Minibinder mutations against a Sessilibacter corallicola glutaredoxin family protein

This site on a glutaredoxin family protein from Sessilibacter corallicola mixes small nonpolar side chains with threonines, acids and exposed loop backbone. A binder has to cover the greasy patches without stranding the polar groups between them.

Target sequence: MSGNKQLILFTTVGCTLCNKAKIELWPVLSEFGLTLVEYDIIDSEVLTPLLATRIPAIALNSNLLDAHYLDDLVDSLPVNQSSELTPETPKIPPQLAEQMMCWPFATADVSAWIKSLKSL

Starting minibinder, 89 residues: SSDEILLIVLKKQLIQVVELIPELAKNGDREGLERILRWLKKLKKWVKGKRDNEEFRELLKEVDAIIEYVEEVMEEIDEKKKKKKKKKD

Co-folded model of the target and the binder:
């Protein structure tokens, strides 16, 4: 059982919605005994193009901050039939998308999402 | 193309960051400006990796100009603090 004591908030400088996201997340941190870790996506060559249109976003899996893990995840992706459905933005790989919740979200949405992940 | 999408997103984020500078400068908020400067330098590294593209080269020039402006504002803040410290002594 991994001890996921961290809730990761993906953000960047100038992210106006990220303050609103923190307001929604505060009660969830207390409910689940989580520490909020803010990660600026500009520090990741992999996450910037994938998440720049989708921040604020949250995850529990701290491996998403590991460059080797992200490189392996991205390398395992099929070449992009799905991108033709949304040609203006890169599609999030399913393996990444299933580990994340992207804005918009409210406190109750996040609480339910975390509960669904722990029941797995 | 994915580079065209990235350019649009990065320009939008840059505009949002630039809009923060006037208030930070007015308030003498060096820590806020330093955070912006670090972000701009990281953006610069990203954009330099794409400089074969003319639009990214133009963005690089814009980012460089903004970096210089932020550094000048931070120097002005630092000089004012030094003058106040010497005057108090």
């Amino acid at each position: 059982m991994s001890g996921n004591k961290q809730l990761i908030l993906f953000t960047t400088v100038g992210c106006t919605l990220c303050n609103k996201a923190k307001i929604e997340l505060w009660p969830v941190l207390s409910e689940f005994g989580l520490t909020l870790v803010e990660y600026d996506i500009i520090d990741s060559e992999v996450l910037t193009p994938l998440l720049a249109t989708r921040i604020p976003a949250i995850a529990l899996n701290s491996n998403l901050l590991d460059a080797h893990y992200l490189d392996d995840l991205v390398d395992s992706l099929p070449v992009n039939q799905s991108s033709e459905l949304t040609p203006e933005t890169p599609k999030i790989p399913p393996q990444l998308a299933e580990q994340m919740m992207c804005w918009p979200f409210a406190t109750a949405d996040v609480s339910a999402w975390i509960k669904s992940l722990k029941s797995l | 193309s994915s580079d065209e999408i990235l350019l649009i997103v990065l320009k939008k984020q840059l505009i949002q960051v630039v809009e923060l500078i006037p208030e930070l400068a007015k308030n003498g908020d060096r820590e806020g400006l330093e955070r912006i400067l670090r972000w701009l330098k990281k953006l610069k590294k990203w954009v330099k990796g794409k400089r074969d593209n003319e639009e990214f080269r133009e963005l690089l020039k814009e980012v460089d100009a903004i970096i210089e402006y932020v550094e000048e504002v931070m120097e002005e803040i630092d000089e004012k603090k030094k003058k106040k410290k010497k005057k108090k002594d």

Initially, binder helix 1 lies against target V13, P49, A52, T53 and E88, while helix 2 meets target T12, V13, I42, D43, E45 and T48. Every structure, gain, loss and tie here is computed, not measured. Each candidate mutates the reference, the best binder so far.

1. L to H at position 6 and W to A at position 39. Binder L6 rests on target P49; W39 hydrogen-bonds to target T12 and covers V13 and I42. After these mutations, the binder is predicted to lose affinity. No reliable pose emerges. Lost nonpolar contact is a plausible cause, but the mutations cannot be separated.

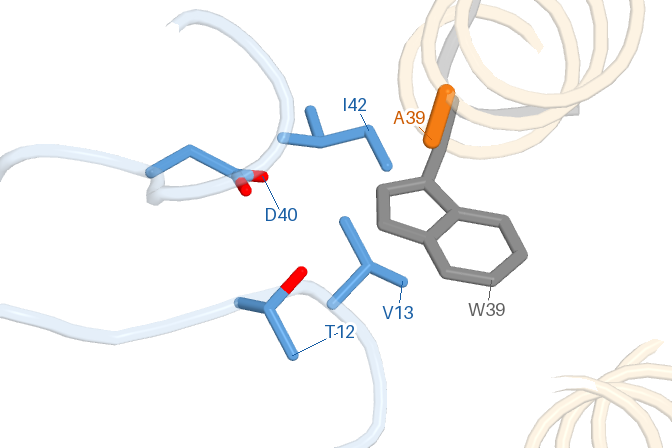
W to A at position 39, overlaid on the earlier pose near target T12, V13 and I42, with the old side chain gray, the new orange and target residues blue. Only one of the repeated predictions is pictured each time, with dashes for its possible hydrogen bonds; the text follows the consensus of the predictions, so the two can differ.

2. W to I at position 46 and D to R at position 52. Binder W46, in helix 2, contacts target E45 and T48; loop residue D52 has no stable partner. Scored against the target, this candidate shows a computed affinity gain and becomes the reference. I46 meets target I42 and E45, while R52 stays free. A better fit or added positive charge near an acidic target could be responsible.

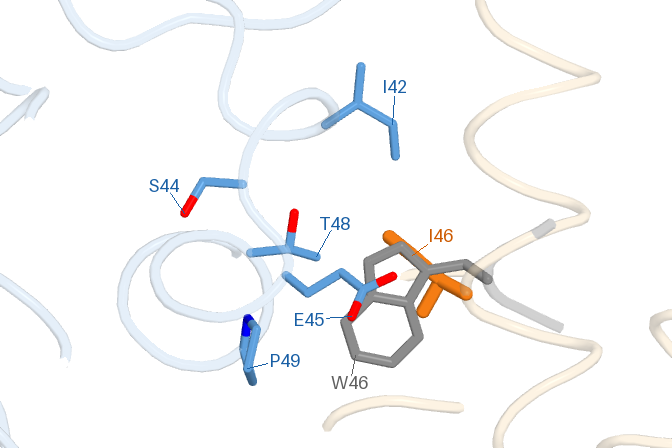
W to I at position 46, with target I42, E45 and T48.

3. K to R at position 42. Binder K42 lies along target I42 and forms a salt bridge with D43. Predicted binding deteriorates versus the reference, and the pose is uncertain. Charge is conserved, so the broader guanidinium group may fit poorly.

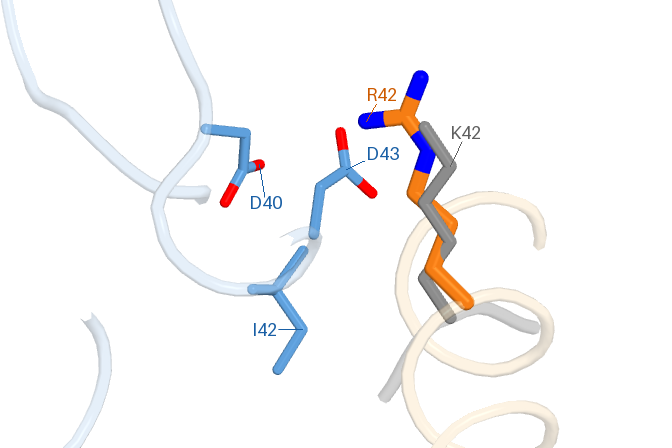
K to R at position 42, with target D40, I42 and D43.

4. L to S at position 6 and Q to M at position 16, both in helix 1. L6 contacts target P49, and Q16 grazes target G14. The modelled effect on binding is strongly negative, with no dependable pose. Serine may leave the proline uncovered, though methionine could also contribute.

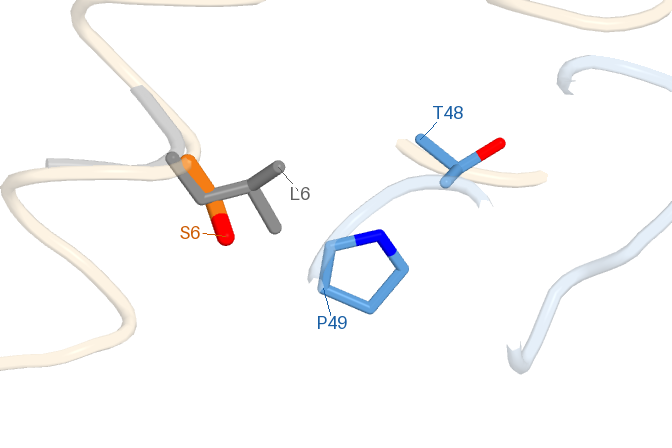
L to S at position 6, overlaid on the earlier pose near target T48 and P49.

5. L to I at position 6, against target P49. After this mutation, expected affinity is about level with the reference, which stays. I6 keeps the proline contact, and binder Q13 replaces V9 against target A52. An aliphatic side chain of equal size apparently suffices.

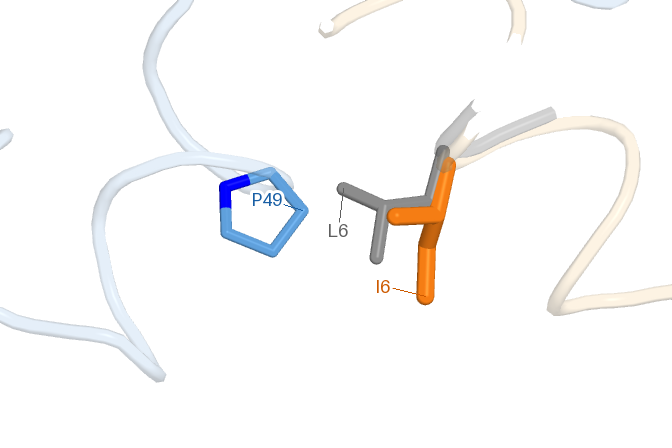
L to I at position 6 beside target P49, with the old binder overlaid on the new pose.

6. E to L at position 4, a helix 1 site without a lasting target contact. The candidate shows essentially no change in computed affinity and is not kept. L4 finds no partner either, which probably explains the tie.

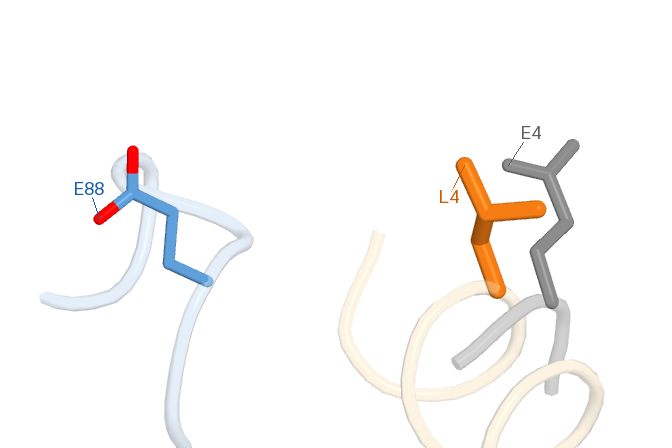
E to L at position 4, with target E88.

7. I to K at position 5 and Q to N at position 13. In helix 1, I5 brushes target E88, and Q13 skims target T12, I41 and A52. Predicted binding weakens versus the reference. Without a trustworthy pose, the cause remains unresolved.

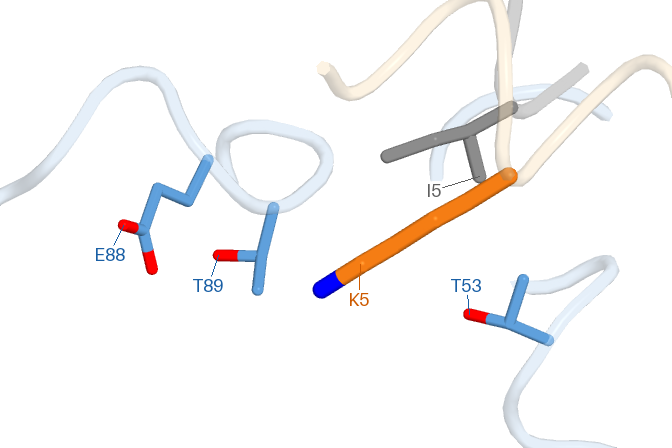
I to K at position 5, with target T53, E88 and T89.

8. I to Y at position 5 and L to I at position 43. I5 lightly touches target E88; L43, in helix 2, presses on target I42. The predicted effect on binding is sharply negative, and no clear pose results. Aromatic bulk or branching near the helix backbone might disturb the fit.

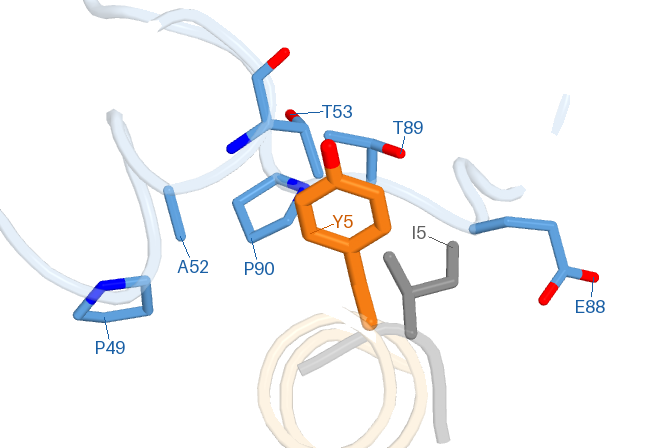
I to Y at position 5, overlaid on the earlier pose near target T53, E88 and T89.

9. K to Y at position 50, in helix 2, where lysine has no regular target partner. After this mutation, the binder gains predicted affinity and becomes the reference. Y50 just reaches target P49, and binder K45 gains a salt bridge to target E45. The benefit may therefore be partly indirect.

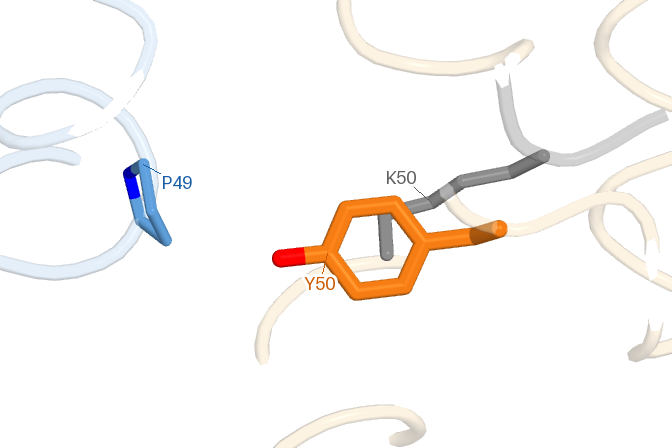
K to Y at position 50, with target P49.

10. L to I at position 6 and L to H at position 43. These leucines contact target P49 and I42, respectively. The candidate shows a large computed affinity loss and no settled pose. Since I6 is tolerated in candidate 5, suspicion falls on H43, a polar ring replacing a nonpolar contact.

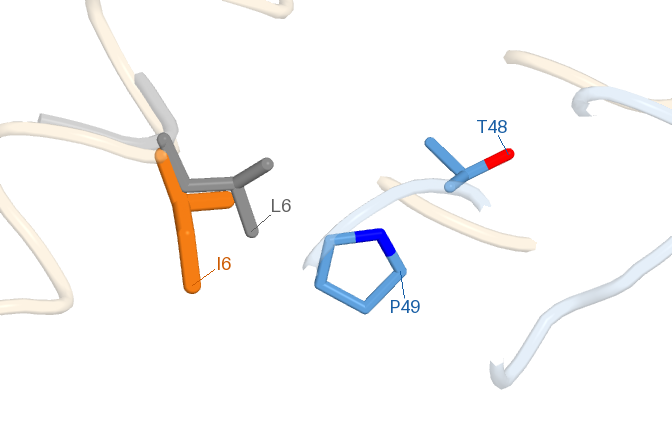
L to I at position 6, overlaid on the earlier pose near target T48 and P49.

11. W to H at position 39. The tryptophan hydrogen-bonds to target T12 and lies over V13 and I42. Modelled binding deteriorates severely versus the reference. H39 retains both nonpolar partners but lacks the hydrogen bond, suggesting that indole's reach and breadth matter.

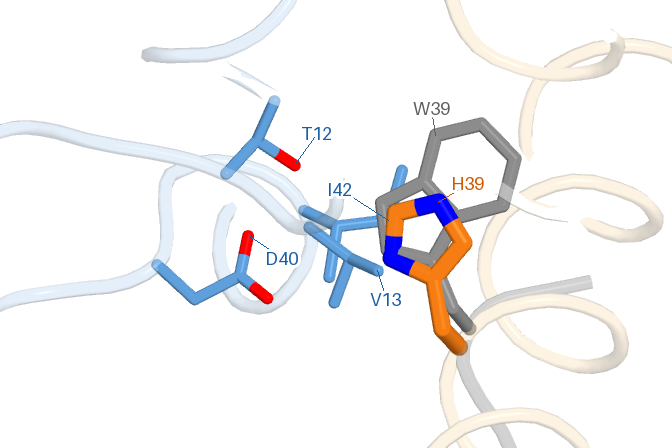
W to H at position 39, with target T12, V13 and I42.

12. S to I at position 2 and L to W at position 6. S2, early in helix 1, has no persistent contact; L6 meets target P49. The expected effect on binding is strongly negative. I2 reaches target T89 and P90, and W6 keeps P49, but binder I5, K42 and I46 lose packing against target T89, D43 and I42, respectively. The bulkier pair may shift both helices.

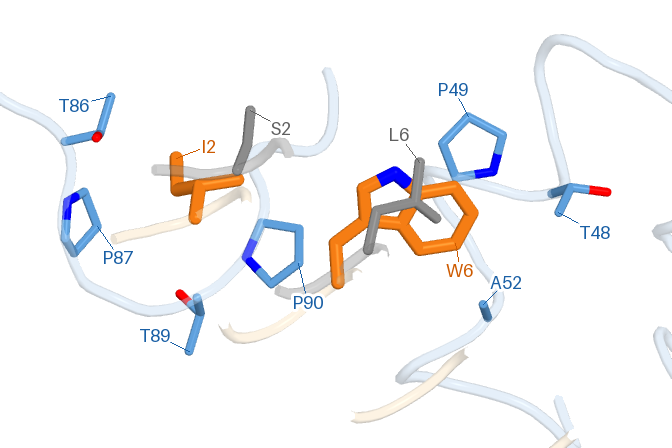
L to W at position 6 and S to I at position 2, with target P49, T89 and P90.

13. L to Y at position 6, facing target P49. After this mutation, predicted affinity falls below the reference. Y6 still meets the proline, but binder I5 loses target T89. An aromatic ring seems to fit less well than leucine or isoleucine.

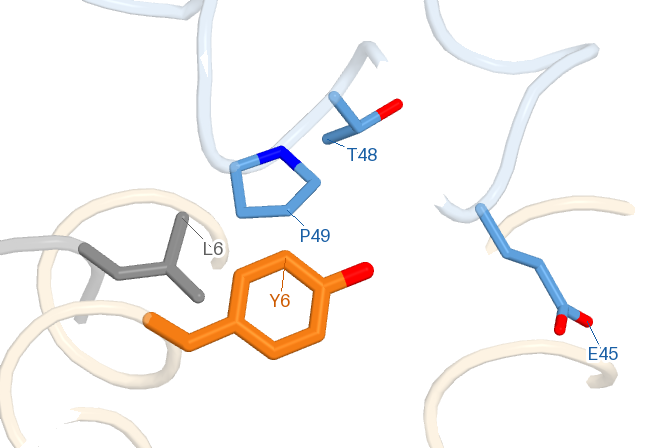
L to Y at position 6, with target E45, T48 and P49.

14. Q to N at position 16, where glutamine only grazes target G14. The candidate shows a computed affinity gain and becomes the reference. N16 nestles against G14 and hydrogen-bonds to its backbone, although binder I5 loses target P90. The shorter side chain probably positions its amide better for this loop.

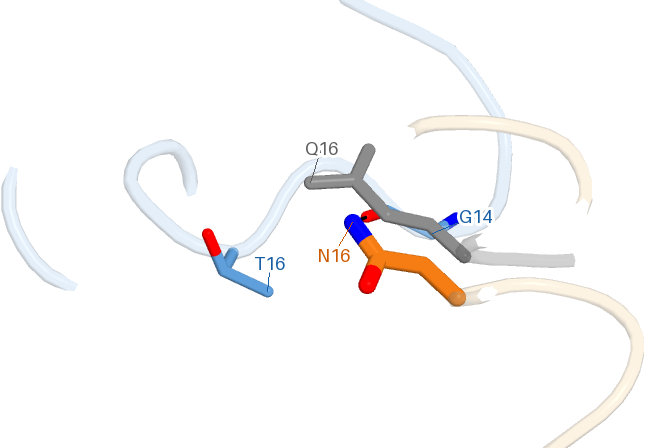
Q to N at position 16, with target G14 and T16.

15. S to P at position 2, where serine now rests on target P90. Predicted binding holds roughly steady, and the reference stays. P2 makes no lasting contact, so that packing appears dispensable.

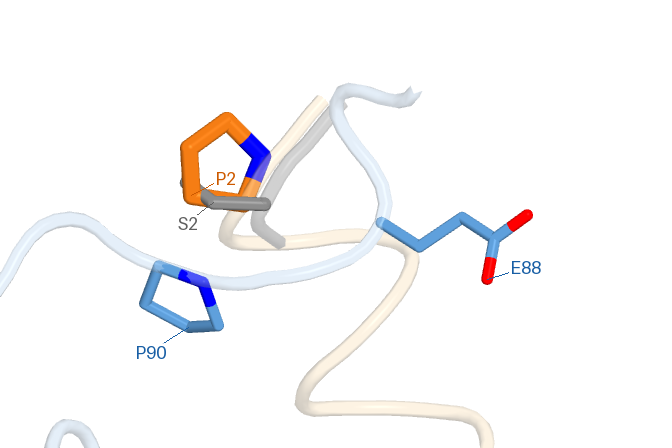
S to P at position 2, with target E88 and P90.

16. I to E at position 5 and V to A at position 9. In helix 1, I5 now brushes target T53, and V9 contacts target A52. The modelled effect on binding is positive, and both mutations enter the reference. E5 still only brushes T53, while A9 meets both A52 and T53; binder K42 loses packing against target D43. Alanine may allow a closer approach, though its contribution is not isolated.

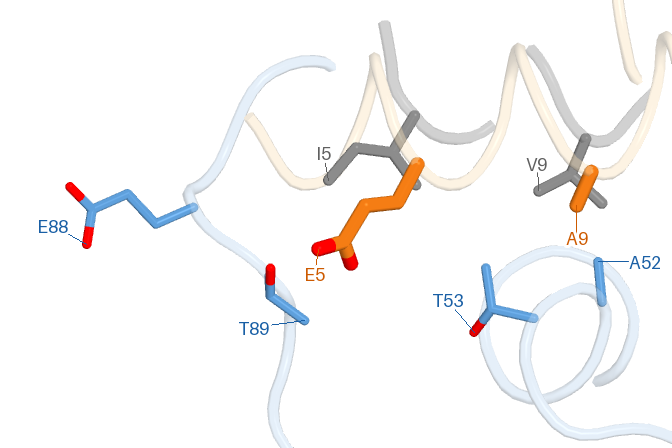
V to A at position 9 and I to E at position 5, with target A52, T53 and E88.

17. D to T at position 3, a helix 1 site with no stable target partner. After this mutation, expected affinity about matches the reference, which is retained. T3 hydrogen-bonds to the backbone of target P87, and binder R52 meets target E84. The added contacts leave the tie unexplained.

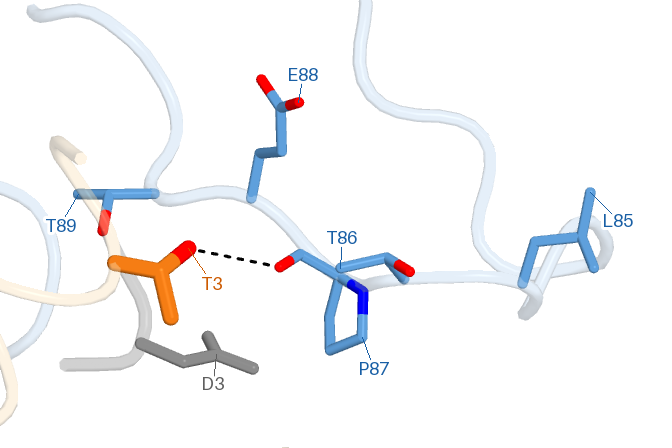
D to T at position 3, with target T86, P87 and E88.

18. A to L at position 9, against target A52 and T53. The candidate shows a large loss in predicted affinity and no reliable pose. Leucine probably overfills a space that accommodates alanine and, in earlier references, valine.

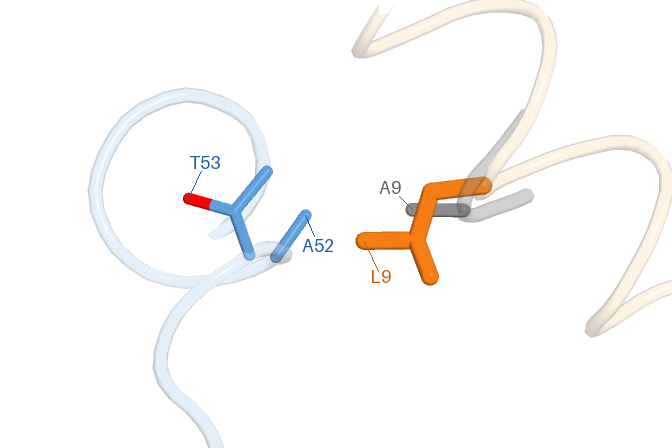
A to L at position 9, with target A52 and T53.

Candidate 16 is the best overall, with a confidently modelled interface and far better predicted binding than the start. It carries E5, A9, N16, I46, Y50 and R52.

Final sequence: SSDEELLIALKKQLINVVELIPELAKNGDREGLERILRWLKKLKKIVKGYRRNEEFRELLKEVDAIIEYVEEVMEEIDEKKKKKKKKKD

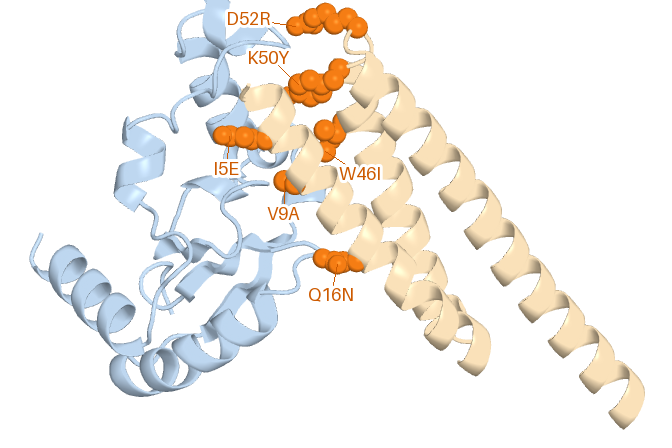
The final complex, with the target pale blue, the binder pale orange and side chains that differ from the start as orange spheres.

On binder helix 2, the predictions favor nonpolar cover for target I42 from W39, L43 and I46, with W39 also spanning target V13 and hydrogen-bonding to T12. Alongside, binder lysines 42 and 45 pair with target D43 and E45. On helix 1, they favor leucine or isoleucine at position 6 against target P49, a small side chain at 9 against target A52 and T53, and a short amide at 16 for the backbone of target G14. Extra contacts from positions 2 and 3 bring no evident benefit. The predictions argue against aromatics at 6, bulk at 9, histidine at 39, arginine at 42 and, less certainly, replacing leucine at 43.